The target is a PAS domain-containing protein from Alphaproteobacteria.

Target sequence: MTHLDPTSFTCEKQRELYAYWLKVRGESSMPSRKDINPMDIPHLLSSIWMADVLHGDPVGFKARLFGTDLVRAFQLEATDRRLDEFSFTGGIIKRMTALVETRQPYFWKGPFPFETDDFKSYSTVSLPLSNDDKVVNIIICSVHFYS

Starting nanobody, numbered sequentially along the chain: AVQLQASGGGFVQPGGSLRLSCAASGFTFKLFDMGWFRQAPGKEREFVSAISSNGGSTYYADSVKGRFTISRDNSKNTVYLQMNSLRAEDTATYYCARMFVLSPSRYSTSVGVDVWGQGTQVTVSS

Predicted starting complex, target first:
Amino acid sequence: MTHLDPTSFTCEKQRELYAYWLKVRGESSMPSRKDINPMDIPHLLSSIWMADVLHGDPVGFKARLFGTDLVRAFQLEATDRRLDEFSFTGGIIKRMTALVETRQPYFWKGPFPFETDDFKSYSTVSLPLSNDDKVVNIIICSVHFYS
Amino acid sequence: AVQLQASGGGFVQPGGSLRLSCAASGFTFKLFDMGWFRQAPGKEREFVSAISSNGGSTYYADSVKGRFTISRDNSKNTVYLQMNSLRAEDTATYYCARMFVLSPSRYSTSVGVDVWGQGTQVTVSS
């Protein structure tokens, strides 16, 4: 199991989601969706999104939940849309595909893909969920927008 | 801002008792394991005790087993260290710590600590 270094994360909400994910997985390598209770983490929800993994060749992703901070930052609502419908998601899809194949969480940061006065960078902590502790079926992500 | 505020240190005679408290703020306390470490002058910081996020598991360094008791109150965002039967060798600055724990073996080292509190001095002297 690859461990993330939470001191490298860009905000505390990312550390809290990672701590929560570690707690609820228990002895498994990945928690299931049922192990995630929004009432345990209500203050994190605005910075979170989730993707359903659409298993196939190639693997696809559909946004399931899209927090309001993300709606404001991207100026779009992605819920129930496939990620490959959007032009800016190639890097996201590549990193999420690697997560599905390796069953390993990741942290990433880089430039925000759109011009805005509010921030120039964003980061994500992306964590796998599985119903059988084998196949990743959902990815839960905490996103931070910053300058 | 994430803060860990330790208090309750002081001077005590050998055989005496002290109770340390660590008040946490700026994060969701109940999600994290917590620990106590100590550092005597000229020595490396060493593990004293740890407690799991829900309080269900406690761990102690061999040197303090049977004398120290860690506890937490998640409703008050506070972790405690009850120190009994104090000895001169317990003299140190005591630090409360927020921990990420991936296995029980990580409780015995400072590996996995991401936030340190400011210390509180405990001096055991006759």

All structures here, and all judgments of whether a change helps, hurts or preserves binding, are computed rather than measured.

## Round 1: V101P

Swapped into the starting nanobody, V101P greatly boosts predicted binding. V101, in CDR3, has no steady partner, whereas proline rests against the target's helical residues A19, L22 and K23. The binder's neighboring F100 also gains contact with L22. The ring probably supplies a compact nonpolar surface while bracing the loop. This variant becomes the current lead, the basis for further changes until another beats it.

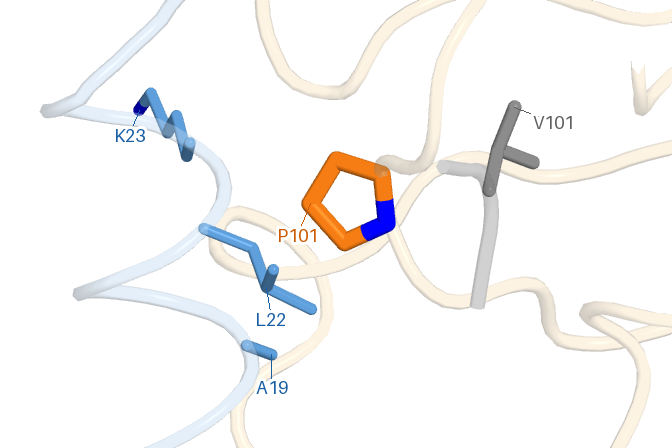
V101P beside target A19, L22 and K23, with the old side chain gray, the new one orange and target residues blue. Only one of the repeated predictions is pictured each time, with dashes for its possible hydrogen bonds; the discussion ignores those that don't recur across predictions.

## Round 2: T28R

Swap in T28R and the nanobody ends up a much weaker predicted binder. In CDR1, T28 hydrogen-bonds to target E16 through both backbone and side chain, and also bonds to and lies against target H43. The arginine variant cannot be placed reliably. Although its charge complements E16, arginine is probably too long to reproduce these close-range bonds.

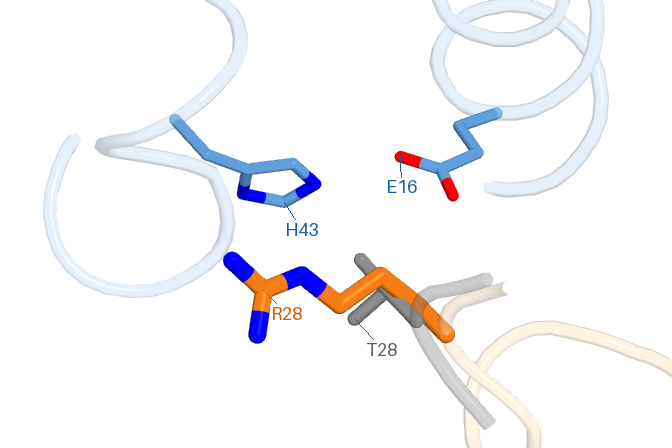
T28R with target E16 and H43.

## Round 3: F32L+P101N

What F32L+P101N does to modelled binding is weaken it sharply. In the current lead, F32 of CDR1 covers target E16 and A19, while P101 continues along the same helix. The variant has no dependable binding geometry. Losing either ring could loosen the fit.

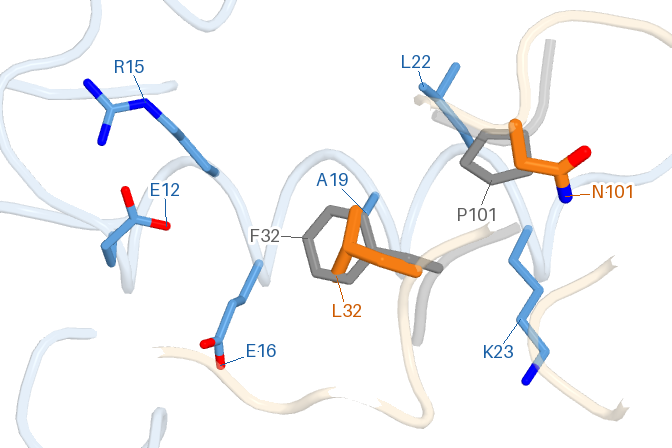
F32L+P101N with target E16, A19, L22 and K23.

## Round 4: S53W+L102N

The S53W+L102N variant is predicted to bind less avidly than the current lead. In CDR2, tryptophan leans on target K23, which serine only grazes. In CDR3, L102 trades packing against target H3 and L22 for an asparagine hydrogen bond to the L22 backbone. New contacts need not mean a better design, and either change could be responsible.

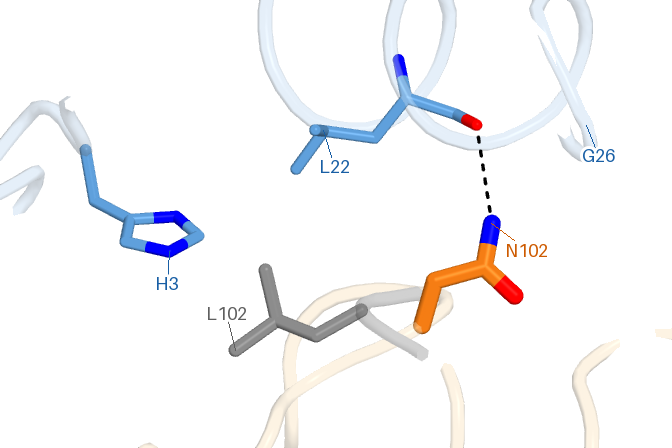
L102N with target H3, L22 and G26.

## Round 5: P101I+D114N

If P101I+D114N is tested, it is expected to come out far behind the current lead. Isoleucine replaces the proline lying against target A19, L22 and K23, while asparagine removes a CDR3 negative charge at the fringe of target T7 and R15. No trustworthy complex emerges. Altered loop shape and lost attraction to R15 are both plausible causes.

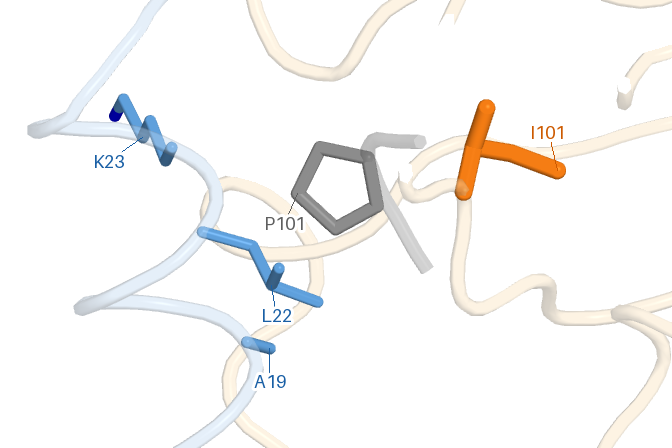
P101I with target A19, L22 and K23.

## Round 6: P101R+L102V

Following P101R+L102V, computed affinity decreases relative to the current lead. Arginine only skims target L22 and E27, giving up proline's fit on the helix. The shorter valine keeps target H3 but loses L22. Reduced nonpolar packing may explain the decline.

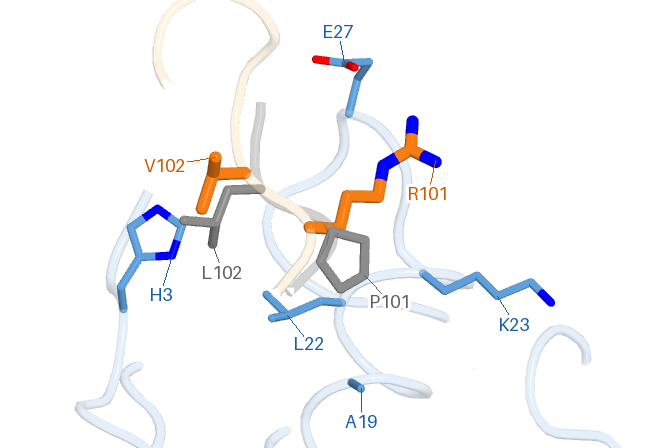
P101R+L102V with target H3, A19, L22, K23 and E27.

## Round 7: P101L

Introduced into the current lead, P101L impairs predicted binding. Leucine holds none of proline's contacts with target A19, L22 and K23, although the binder's F32 picks up target R15. Since valine also fails to engage here, hydrophobicity alone seems insufficient. Proline's shape or backbone constraint is the likelier advantage.

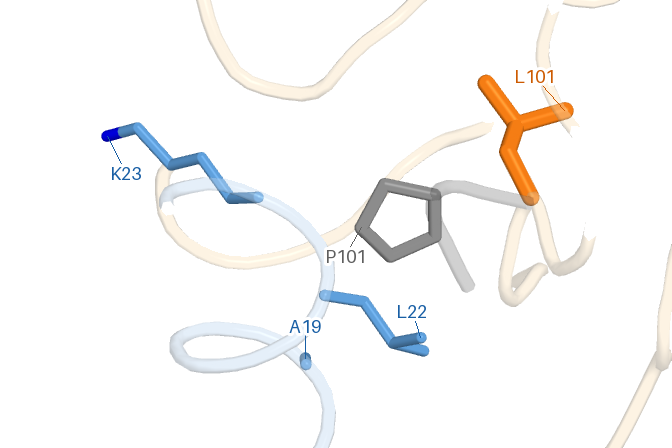
P101L with target A19, L22 and K23.

## Round 8: T28H+L31G

With T28H+L31G, the nanobody ends up a far weaker binder in the model. These CDR1 changes remove the threonine bonded to target E16 and H43 and the leucine resting on target E16 and Y20. The variant's placement is uncertain, but both changes plausibly undermine the hold around E16.

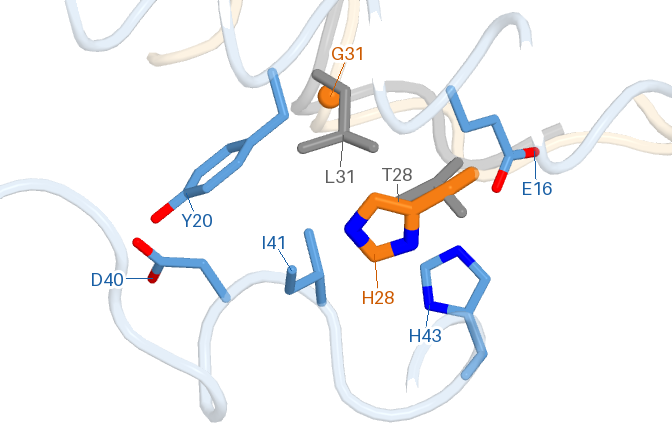
T28H+L31G with target E16, Y20 and H43.

## Round 9: L102Q

L102Q leaves predicted binding essentially as it is. Leucine's contacts with target H3 and L22 disappear, and glutamine makes no lasting replacements. That packing therefore appears dispensable, hinting that the accompanying changes matter more in rounds 4 and 6. The current lead keeps L102.

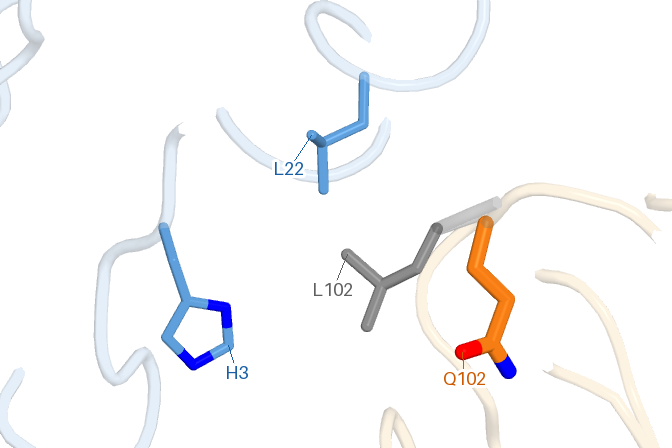
L102Q with target H3 and L22.

## Round 10: K30R+L102W

The K30R+L102W variant is expected to bind about as well as the current lead. K30, in CDR1, only brushes target K23 and D40, whereas arginine hydrogen-bonds to the D40 backbone. Tryptophan retains target H3 and L22 and extends over P6 and Y18. The contacts do not explain why this larger footprint brings no gain, and the pair is not kept.

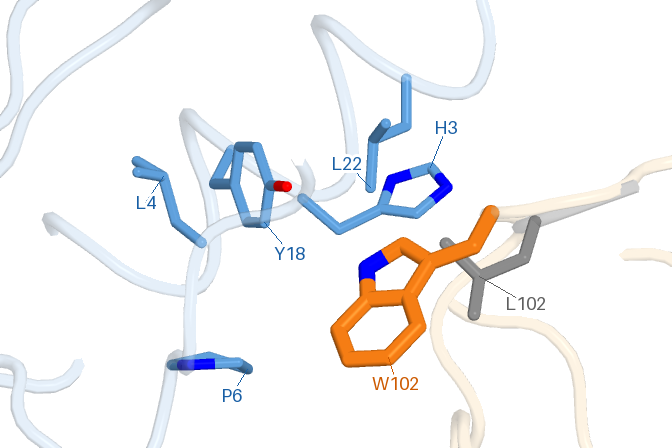
L102W with target H3, P6, Y18 and L22.

## Round 11: K30R+S103P

Put to the test, K30R+S103P is predicted to come out ahead of the current lead. Arginine again reaches the backbone of D40, in a target loop, a job suited to its hydrogen-bond-donating tip. Position 103 in CDR3 has no steady target contact as serine or proline. Elsewhere, the binder's F27 gains target E12, while L102 leaves target H3 and L22.

Proline may reshape CDR3, but neither change is tried alone, so the credit cannot be divided. Both carry forward in the new lead.

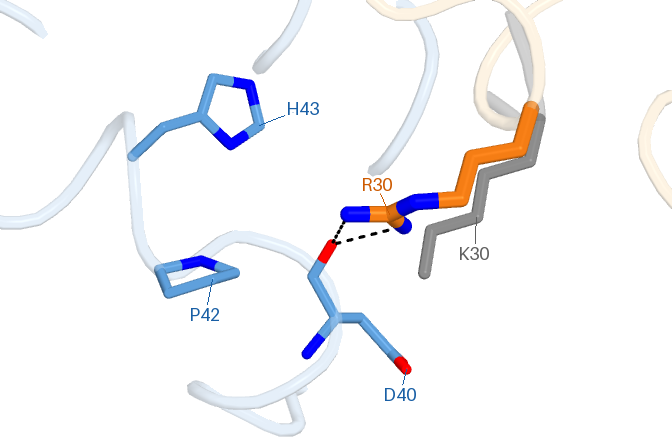
K30R with target D40, P42 and H43.

## Round 12: G26N+R98Y

Predicted affinity falls steeply from the current lead's following G26N+R98Y. G26, in CDR1, scarcely meets target E12, but R98 in CDR3 forms a salt bridge with it, despite lying near the positive target R15. The variant cannot be positioned with confidence. Tyrosine's inability to form that bridge is a likely cause, though losing glycine's flexibility could contribute.

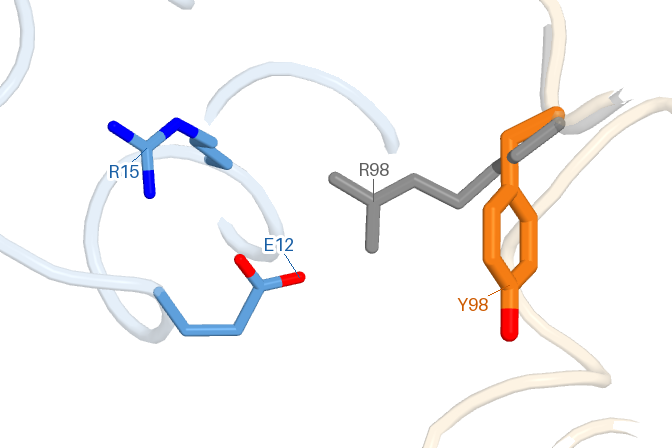
R98Y laid onto the earlier design's pose, with target E12 and R15.

## Round 13: L31T+D114N

Placed in the current lead, L31T+D114N severely impairs modelled binding. L31, which lies against target E16, becomes smaller and more polar, and D114 loses its charge near target T7 and R15. The new contacts are uncertain. Both variants containing D114N fare poorly, but each also alters a packing residue, leaving its own effect unresolved.

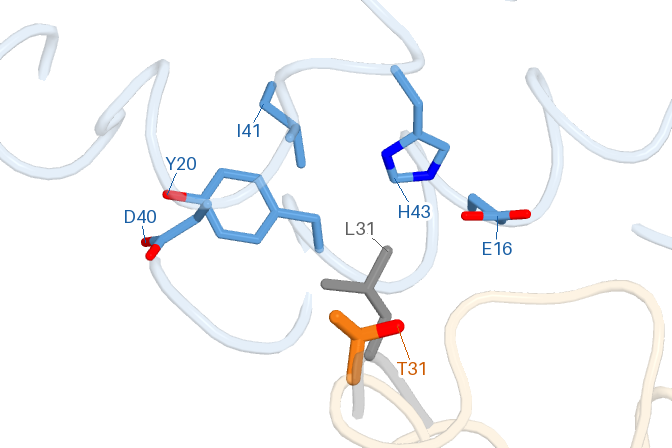
L31T with target E16 and Y20.

## Round 14: L31I+S108G

Swap in L31I+S108G and the result is a weaker predicted binder. Isoleucine keeps target E16 and adds Y20, while position 108 in CDR3 has no stable partner before or after. The binder's F27 loses target E12, and R98 is no longer close to target R15. These mixed shifts give no clear explanation, though isoleucine's branching or a looser CDR3 might be responsible.

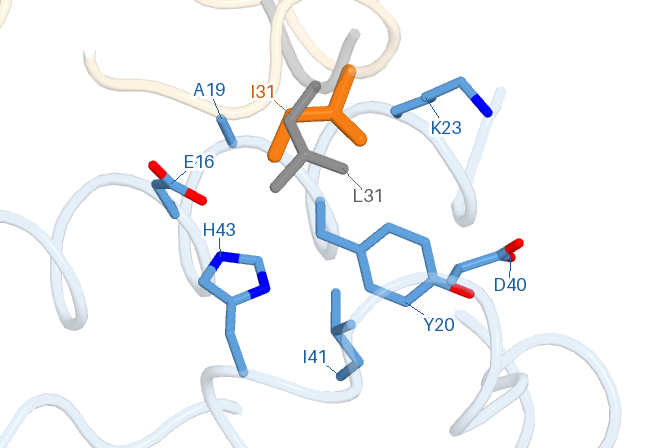
L31I with target E16 and Y20.

## Round 15: F32N+P101Q

The effect of F32N+P101Q on computed binding is to weaken it greatly. Polar amides replace the phenylalanine on target E16 and A19 and the proline on target A19, L22 and K23. As in round 3, no reliable arrangement is found, consistent with this helix face preferring nonpolar rings.

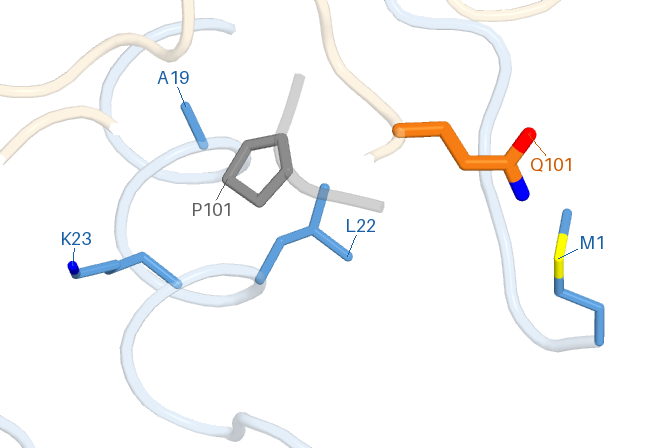
P101Q laid onto the earlier design's pose, with target A19, L22 and K23.

## Round 16: R30Q+S53M

The R30Q+S53M variant is predicted to bind far less avidly than the current lead. Glutamine loses arginine's bond to the target D40 backbone, while methionine settles against target K23, which serine hardly reaches. The lost bond may matter, but so may bulk at position 53, which also accompanies the decline in round 4.

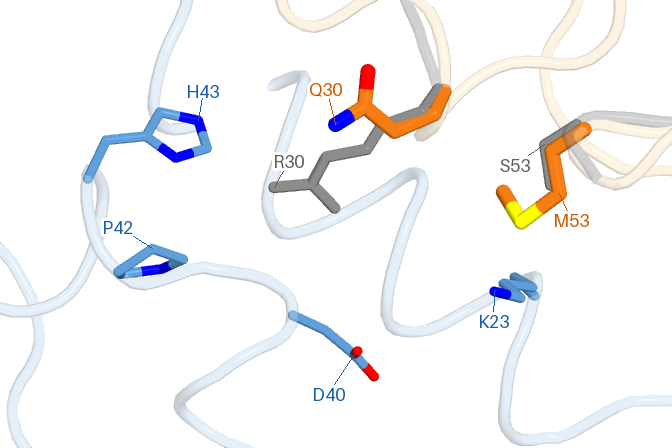
R30Q+S53M with target K23, D40, P42 and H43.

## Round 17: M99R+L102G

If tested, M99R+L102G is expected to come out ahead of the current lead. Neither CDR3 position holds a steady target contact before or after, so direct contacts do not explain the gain. The binder's R98 no longer sits close to target R15, suggesting a loop adjustment that eases repulsion, although the same relief accompanies a loss in round 14. Both changes are kept.

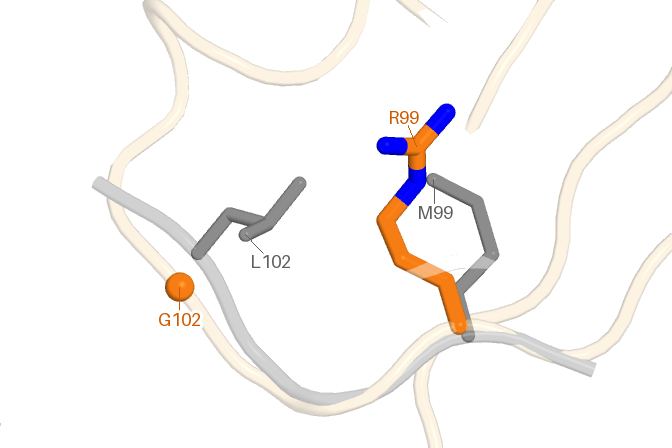
M99R+L102G, with no target residue close enough to be drawn.

## What the target wants

The best design overall is K30R+M99R+V101P+L102G+S103P. It has a confidently modelled interface and is predicted to bind far better than the starting nanobody.

Its sequence: AVQLQASGGGFVQPGGSLRLSCAASGFTFRLFDMGWFRQAPGKEREFVSAISSNGGSTYYADSVKGRFTISRDNSKNTVYLQMNSLRAEDTATYYCARRFPGPPSRYSTSVGVDVWGQGTQVTVSS

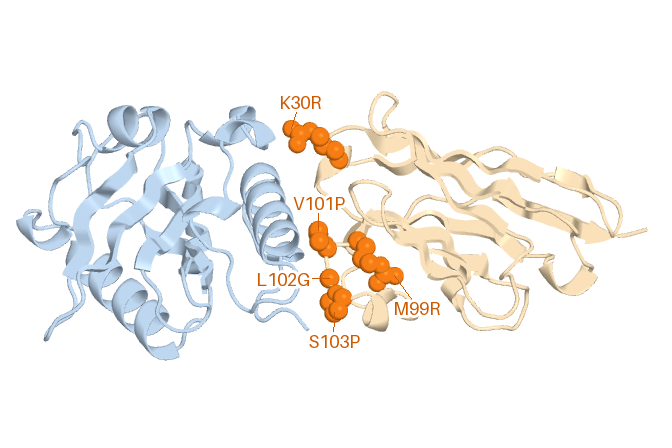
The whole final complex, with the target pale blue, the binder pale orange and side chains that differ from the start as orange spheres.

The predictions favor a binder that covers the target's helical surface from E12 to K23. The clearest preference is proline at binder position 101, against target A19, L22 and K23. Alongside it, the binder's aromatic F32 and F100 and aliphatic L31 supply packing, although their individual contributions are not isolated.

The favored polar contacts come from a small hydrogen-bonding threonine at 28 for target E16 and H43 and, on evidence from paired changes, arginine at 98 for target E12 and at 30 for the target D40 backbone. Binder position 102 appears permissive, and extra packing there brings no evident benefit.

The predictions argue against replacing P101 or putting a large side chain at 28. More tentatively, they discourage trimming L31 or F32, removing the charge of R98 or D114, and adding bulk at 53.